# Reading a minibinder interface on a JAB domain-containing protein

The target is a JAB domain-containing protein from Pseudomonadota, and the sequence shown may be just one of its domains.

Target sequence: MLDNTLLANIYAHGEKTYPEESCGFIAADGTVYEGTNIQNDLNKRDPALYPRTAKNGYSFSIKDVRALEGSFSSANPATIIYHSHPDVGAYFSSEDKDKALYMGEPIYDVNYLVADINNGCARGAKLFAYRNGDYTCIAQYDAHGFLQTETE

The site combines loops with helical surface and presents both nonpolar and charged side chains. Facing it is a helical minibinder of 87 residues.

Starting binder sequence: SLRERIKDRAKEMLEELGSAIYLAIYKILEKRKNFSPDELRLIFRFLALLEADPHDEYEVAEFMAGVPGSEFLFSTPEMAEVMRAHQ

Predicted structure:
Amino acid sequence: MLDNTLLANIYAHGEKTYPEESCGFIAADGTVYEGTNIQNDLNKRDPALYPRTAKNGYSFSIKDVRALEGSFSSANPATIIYHSHPDVGAYFSSEDKDKALYMGEPIYDVNYLVADINNGCARGAKLFAYRNGDYTCIAQYDAHGFLQTETE
Amino acid sequence: SLRERIKDRAKEMLEELGSAIYLAIYKILEKRKNFSPDELRLIFRFLALLEADPHDEYEVAEFMAGVPGSEFLFSTPEMAEVMRAHQ
């Protein structure tokens, strides 16, 4: 699935942005694209429309969305979108699900990786895949990036 | 089919918002019958992005026009006219 070296890079990105959420994507060849979380800019622009800050939400920059969209017509498409959860654990919230779906279908043909960054330190990650109409955890990784369990 | 779901959704949003972008998408889908799966997925994602930020629909359209593989949509007379008229 994901190797520990790749996960270490994801963890480092989440620790660097702590206490704010990191975001990015992973291409099919394992290349990590580190995104820029613009959630604070959106919150500042219109707090009624965008009540979340970068502490509890993420949104890709325009540049990042273009790179993500462009990847799907390339030889090296994105296969995973990732973000970090500062101090709340690696779970896929209803907000994460709403962001991932359009008309009840996945917007992107990707899995989602959520990194748990607790008190500034990566604790692990969970990988979520769309199955039977919902996102479910299919793999769990420890703080060193090694696979702990595979679930559904 | 994905094509028909996209067309129906574009029509719904056109009726709700009156947007020239949704009208152009609907007309393109009504006229052209054969799209590759990648083309349909691009239109699907375009609609998703339009709904995520409806106040910035032209900004979303400008982003999508710059995406490799979007030329089939943005080179059409319908979409080109909408983008030109906005500028």

At the start, binder helices 1 and 3 meet the target loop spanning Y102 to Y108, while helices 3 and 4 reach the helical surface bearing target I62 and E69. All structures and binding effects here are computed rather than measured, and may be mistaken. Each mutant carries one mutation in the binder and is compared with the reference, the best design up to that point.

## Mutant 1: R9Y

Does R9Y, in helix 1, gain or lose affinity for the target?

Result: It is predicted to lose a great deal of affinity, so the starting design remains the reference. Arginine and tyrosine both rest against target M103, and the contacts do not explain the loss. A rigid ring may fit here less easily than a flexible chain.

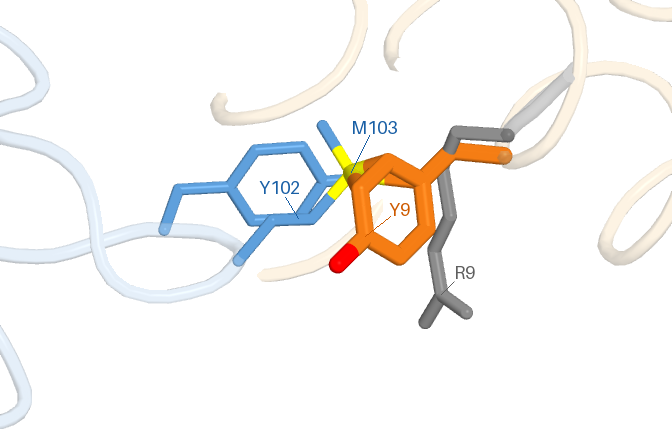
R9Y beside target Y102 and M103, with the old side chain in gray, the new one in orange and target residues in blue. Throughout, dashed lines are the polar contacts of just the one model drawn; a bond that most other predictions lack is treated as absent in the text.

## Mutant 2: R5E

Would R5E, in helix 1, be preferred over the reference?

Result: No, neither is predicted to bind better, and R5 stays. The arginine forms a hydrogen bond to the backbone of target M103 and a salt bridge with target E105. Glutamate gives up both and only grazes M103, while binder F44 picks up target P106. Those polar links appear dispensable in this setting.

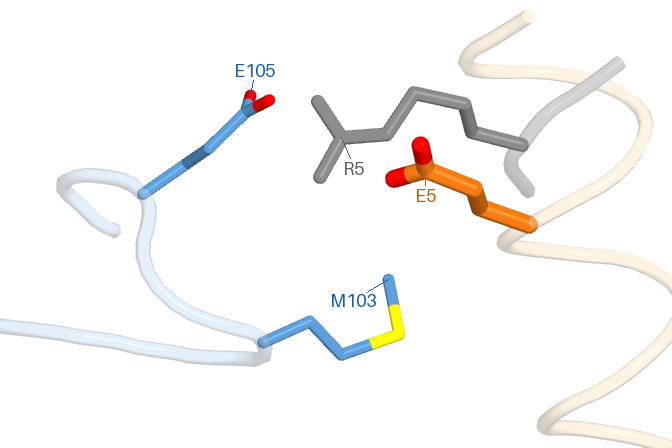
R5E beside target M103 and E105.

## Mutant 3: I6L

What does I6L, in helix 1, mean for target engagement?

Result: Stronger engagement is predicted, and this mutant becomes the reference. Isoleucine has no lasting contact with the target, whereas leucine reaches target M103. Binder R5 also settles against M103 but loses its salt bridge, and binder F44 trades M103 for target P106. Leucine branches farther from the backbone, which may put its nonpolar tip within reach of the methionine.

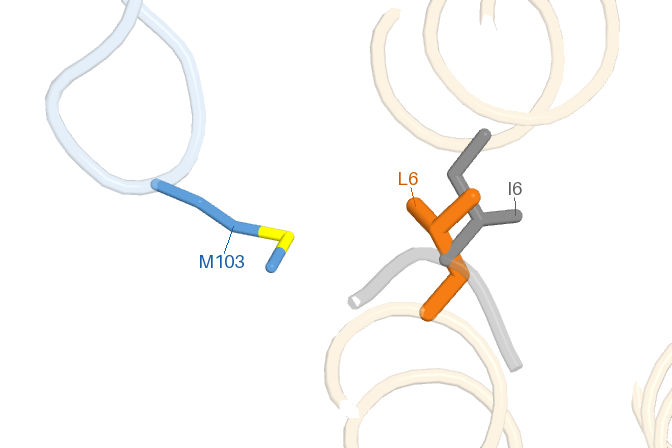
I6L beside target M103.

## Mutant 4: F44R

Suppose F44R is introduced in helix 3. Is that an upgrade for binding?

Result: No, it is a large predicted downgrade, and F44 stays. Phenylalanine lies against target Y102, E105, P106 and I107. Arginine adds a salt bridge to E105 and a hydrogen bond to the P106 backbone, but leaves I107. Binder P54 also loses its backbone hydrogen bond to target R45. The new polar links may not repay the cost of placing a charge among nonpolar groups.

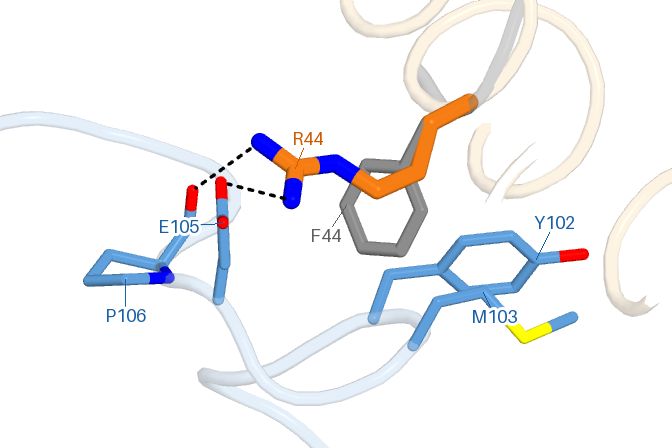
F44R among target Y102, M103, E105 and P106, with the old binder laid onto the new pose.

## Mutant 5: F44L

Is F44L harmful or helpful to the complex?

Result: It is predicted to be very harmful and is set aside. Leucine keeps target Y102, E105 and I107 but misses P106. Other contacts shift both ways: binder R5 regains its salt bridge, for example, while binder L49 leaves target E69 and binder P54 leaves target Y50. Nonpolar character alone seems insufficient here.

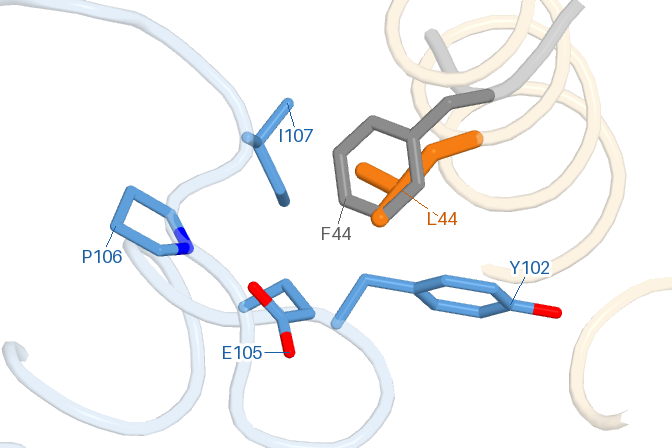
F44L among target Y102, E105, P106 and I107.

## Mutant 6: F44Y

Does affinity rise or fall with F44Y?

Result: Predicted affinity falls sharply, and the reference stands. Tyrosine hydrogen-bonds to the backbone of target Y102 and E105, but retains packing only with Y102. Among other losses, binder A48 parts from target I107. Accommodating the added hydroxyl may pull the ring out of its snug position.

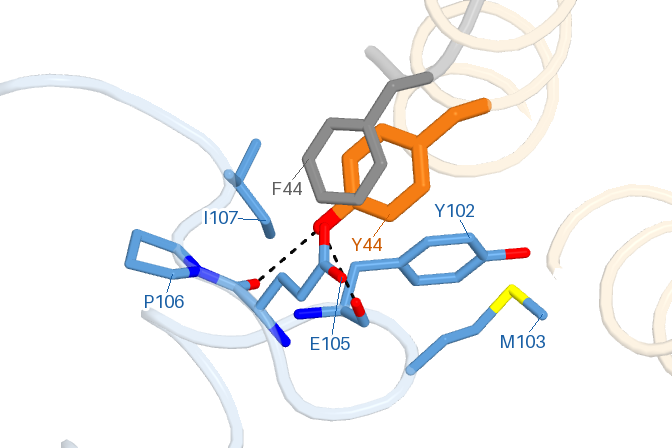
F44Y among target Y102, M103, E105, P106 and I107.

## Mutant 7: R9Q

Would R9Q, in helix 1, be a better choice than the reference?

Result: No, the two are expected to bind about equally, so R9 stays. Glutamine preserves the contact with target M103, and binder R45 gains one with target I107. This suggests that a flexible chain serves at position 9 with or without a charge.

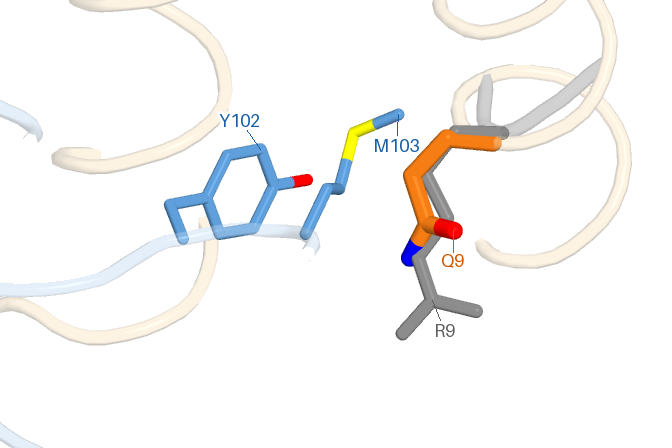
R9Q beside target Y102 and M103.

## Mutant 8: D53Y

How does D53Y, in the loop after helix 3, affect engagement?

Result: Engagement is predicted to strengthen, and D53Y joins I6L in the reference. Aspartate only brushes target V65. Tyrosine lies against target I62 and V65 and hydrogen-bonds to the backbone of target F60, plausibly suiting a nonpolar patch with a backbone partner at its edge. Nearby, binder A52 gains a backbone hydrogen bond to target Y50, and binder P54 leaves target L42, R45 and Y50 for target L49.

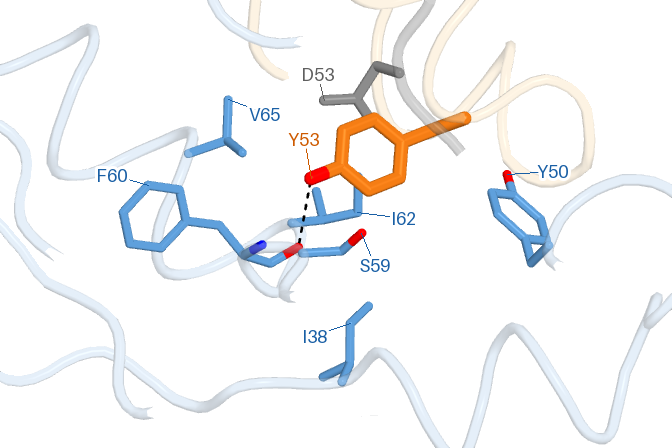
D53Y among target I38, Y50, S59, F60, I62 and V65.

## Mutant 9: R45M

If the binder takes R45M in helix 3, is that an upgrade?

Result: No, it is a predicted downgrade and is not kept. Binder R45 lies along target E69 and Y108 and forms a salt bridge with E69, which methionine scarcely reaches. Binder L49, F63 and P68 also shed contacts. The positive charge probably helps secure this helix beside the acidic residue.

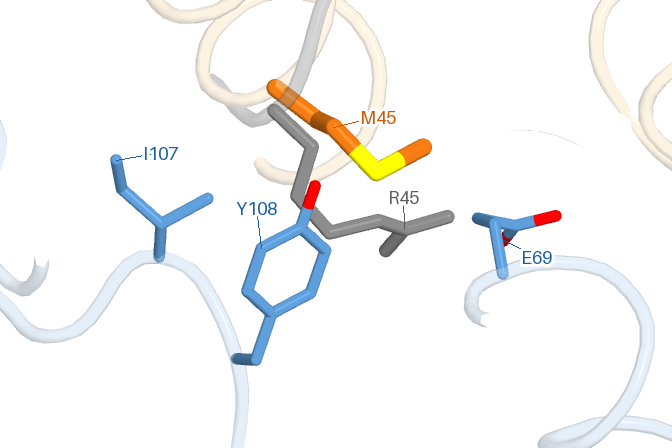
Binder R45M beside target E69, I107 and Y108.

## Mutant 10: R5F

Does R5F, in helix 1, help or harm the complex?

Result: It harms the modelled complex, so R5 stays. Phenylalanine still touches target M103 but cannot hydrogen-bond to its backbone, and binder L6 loses its own M103 contact. Since R5E gives up that bond at no clear cost on an earlier reference, disturbance of L6 by the ring is the likelier cause.

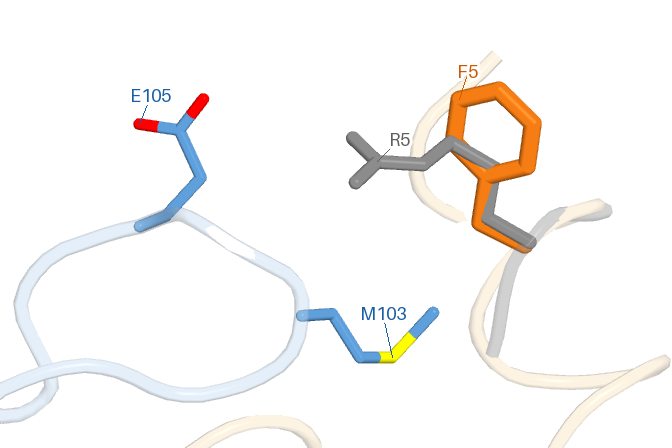
R5F beside target M103 and E105.

## Mutant 11: D56S

Does the loop mutation D56S gain or lose affinity?

Result: Neither; predicted affinity is about the same, and D56 stays. Aspartate forms a salt bridge with target R45, whereas serine touches target I62. The exchange may be even, or the salt bridge may contribute little, as is common when water competes for the charges.

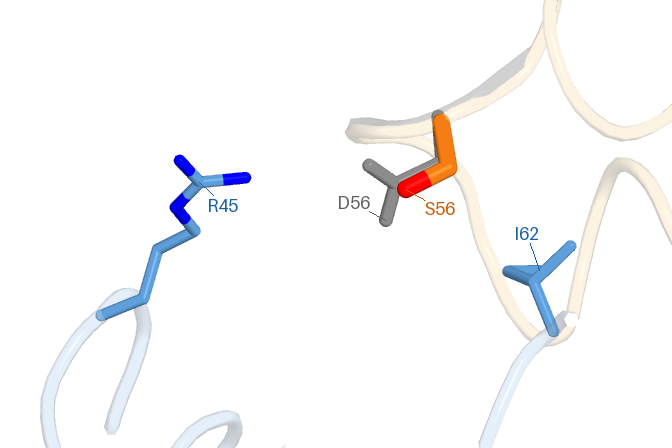
D56S with target R45 and I62.

## Mutant 12: P68E

Would the loop mutation P68E be favored over the reference?

Result: No, neither has a predicted edge, and P68 stays. Proline and glutamate both sit against target S73, and the added charge finds no new partner. This contact does not seem to depend on the proline ring.

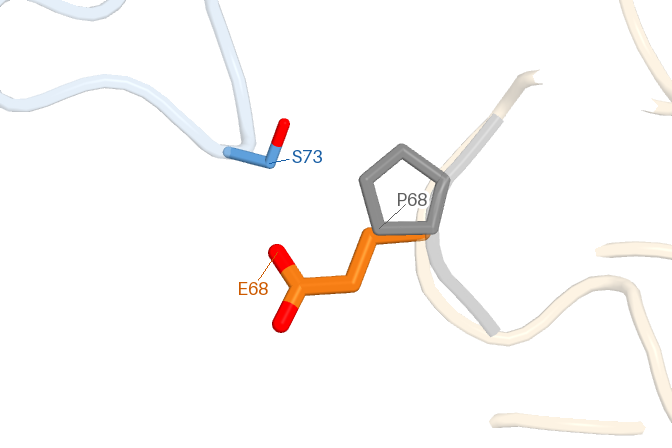
P68E beside target S73.

## Mutant 13: F63Y

What follows for engagement from F63Y, in helix 4?

Result: Weaker engagement is expected, and the reference stands. Phenylalanine spans target I62, V65, R66 and E69. Tyrosine keeps only R66 and E69, and binder R45 loses its packing against E69. The hydroxyl may make the ring too long or too polar to settle on this helical surface.

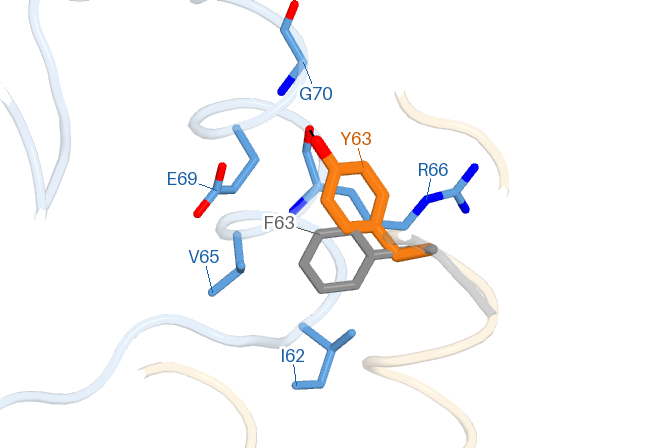
F63Y among target I62, V65, R66, E69 and G70.

## Mutant 14: F44I

Suppose F44I goes into helix 3. Is binding upgraded?

Result: No, the prediction is more of a wash, and F44 stays. Isoleucine keeps target Y102, E105 and I107 but not P106. Binder L2 gains target E105, and binder L6 moves from target M103 to Y102. Leucine at position 44 touches the same residues yet fares far worse, so direct contacts do not explain the difference. Side-chain shape may matter, as may the newer reference, which includes Y53.

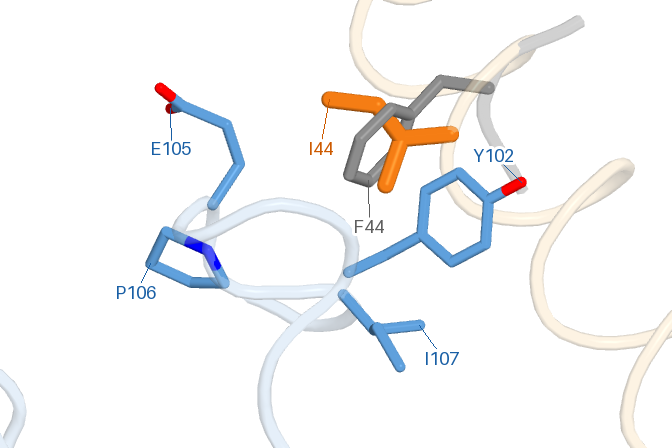
F44I among target Y102, E105, P106 and I107.

## Mutant 15: H55Y

Is the loop mutation H55Y helpful or harmful?

Result: Neither; it is computed to be roughly neutral, and H55 stays. Both rings lie against target R45 and D46 and hydrogen-bond to D46. The mutant loses this position's backbone hydrogen bond to target R45, along with the salt bridge from binder D56. As with D56S, that bridge appears expendable.

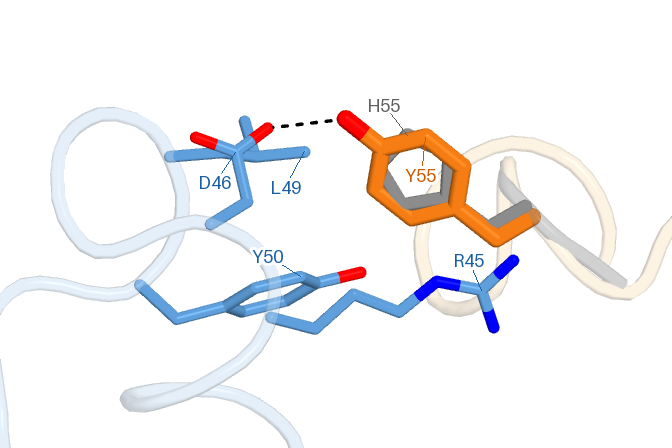
H55Y among target R45, D46, L49 and Y50.

## Mutant 16: R41K

Is affinity gained or lost with R41K, in helix 3?

Result: Neither; computed affinity hardly moves, and R41 stays. Arginine hydrogen-bonds to the backbone of target P106 and I107, while lysine makes no persistent contact. Binder R45 also loses packing with target E69. The contacts do not explain why these losses are tolerated.

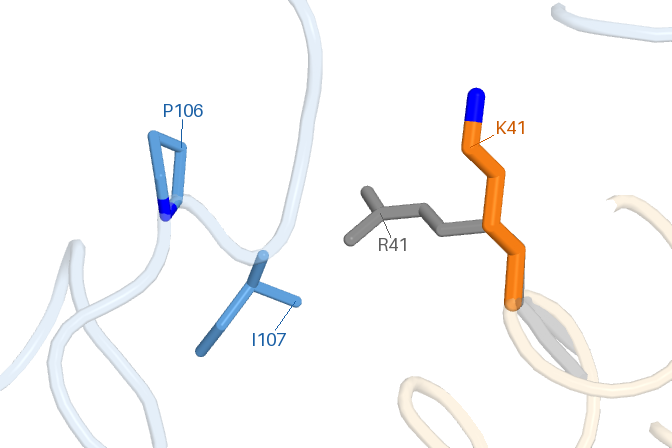
R41K beside target P106 and I107.

## Mutant 17: R9Y

Would R9Y be preferred now that the reference carries I6L and D53Y?

Result: No, the reference is predicted to bind better and is retained. This time tyrosine leaves target M103 for Y102, while binder F44 picks up M103. With tyrosine disfavored in both backgrounds and glutamine tolerated, the ring's bulk looks more responsible than the missing charge.

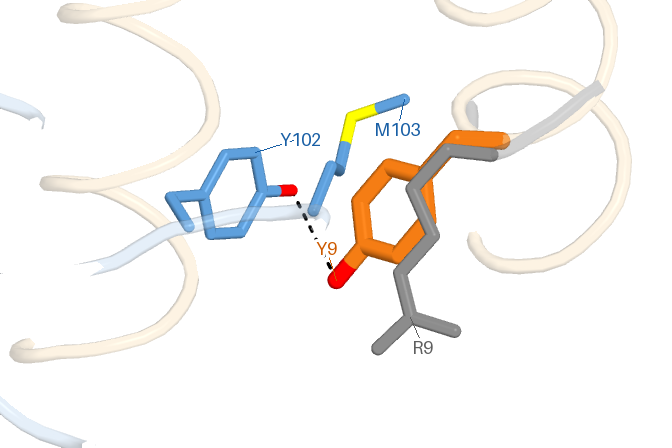
R9Y with target Y102 and M103.

## Mutant 18: F63V

What is the consequence of F63V, in helix 4, for engagement?

Result: Stronger engagement is predicted, and F63V enters the reference. Valine gives up target I62 but keeps V65, R66 and E69, and binder M64 gains contact with E69. Tyrosine loses V65 as well as I62, so a compact nonpolar group that holds V65 may let the helices sit together more comfortably.

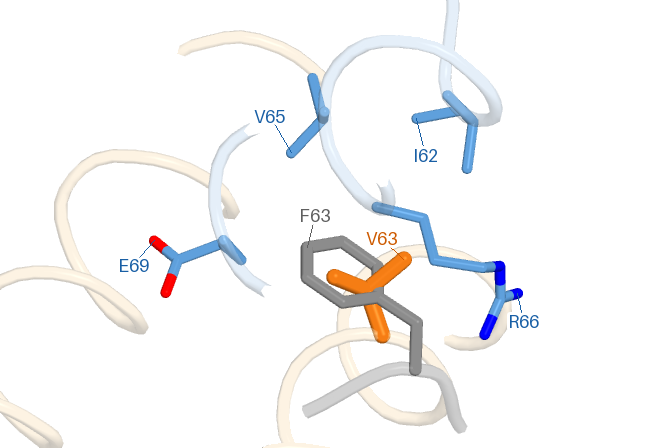
F63V among target I62, V65, R66 and E69.

## Which design comes out best?

The best design carries I6L, D53Y and F63V. It is predicted to bind far better than the start, and its interface is modelled with confidence.

Final binder sequence: SLRERLKDRAKEMLEELGSAIYLAIYKILEKRKNFSPDELRLIFRFLALLEAYPHDEYEVAEVMAGVPGSEFLFSTPEMAEVMRAHQ

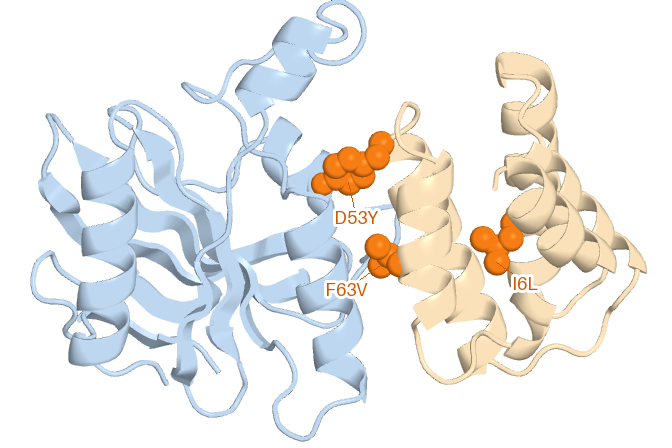
The whole final complex, with the target in pale blue, the binder in pale orange and the side chains changed by I6L, D53Y and F63V as orange spheres.

## What does this target want from a binder?

Along the target loop from Y102 to Y108, the predictions favor well-fitted nonpolar packing: leucine at binder position 6 against target M103, and phenylalanine at position 44, where isoleucine also serves in the background tested. On the helical surface, they favor tyrosine at binder position 53 to cover target I62 and V65 and reach the F60 backbone, a compact valine at position 63, and arginine at position 45 to pair with target E69.

They disfavor phenylalanine at binder position 5, tyrosine at 9 or 63, methionine at 45, and arginine, leucine or tyrosine at 44. Binder positions 41, 55, 56 and 68 each tolerate the one substitution tried. Extra hydrogen bonds or salt bridges do not by themselves improve predicted binding, especially when nonpolar packing is lost along the way.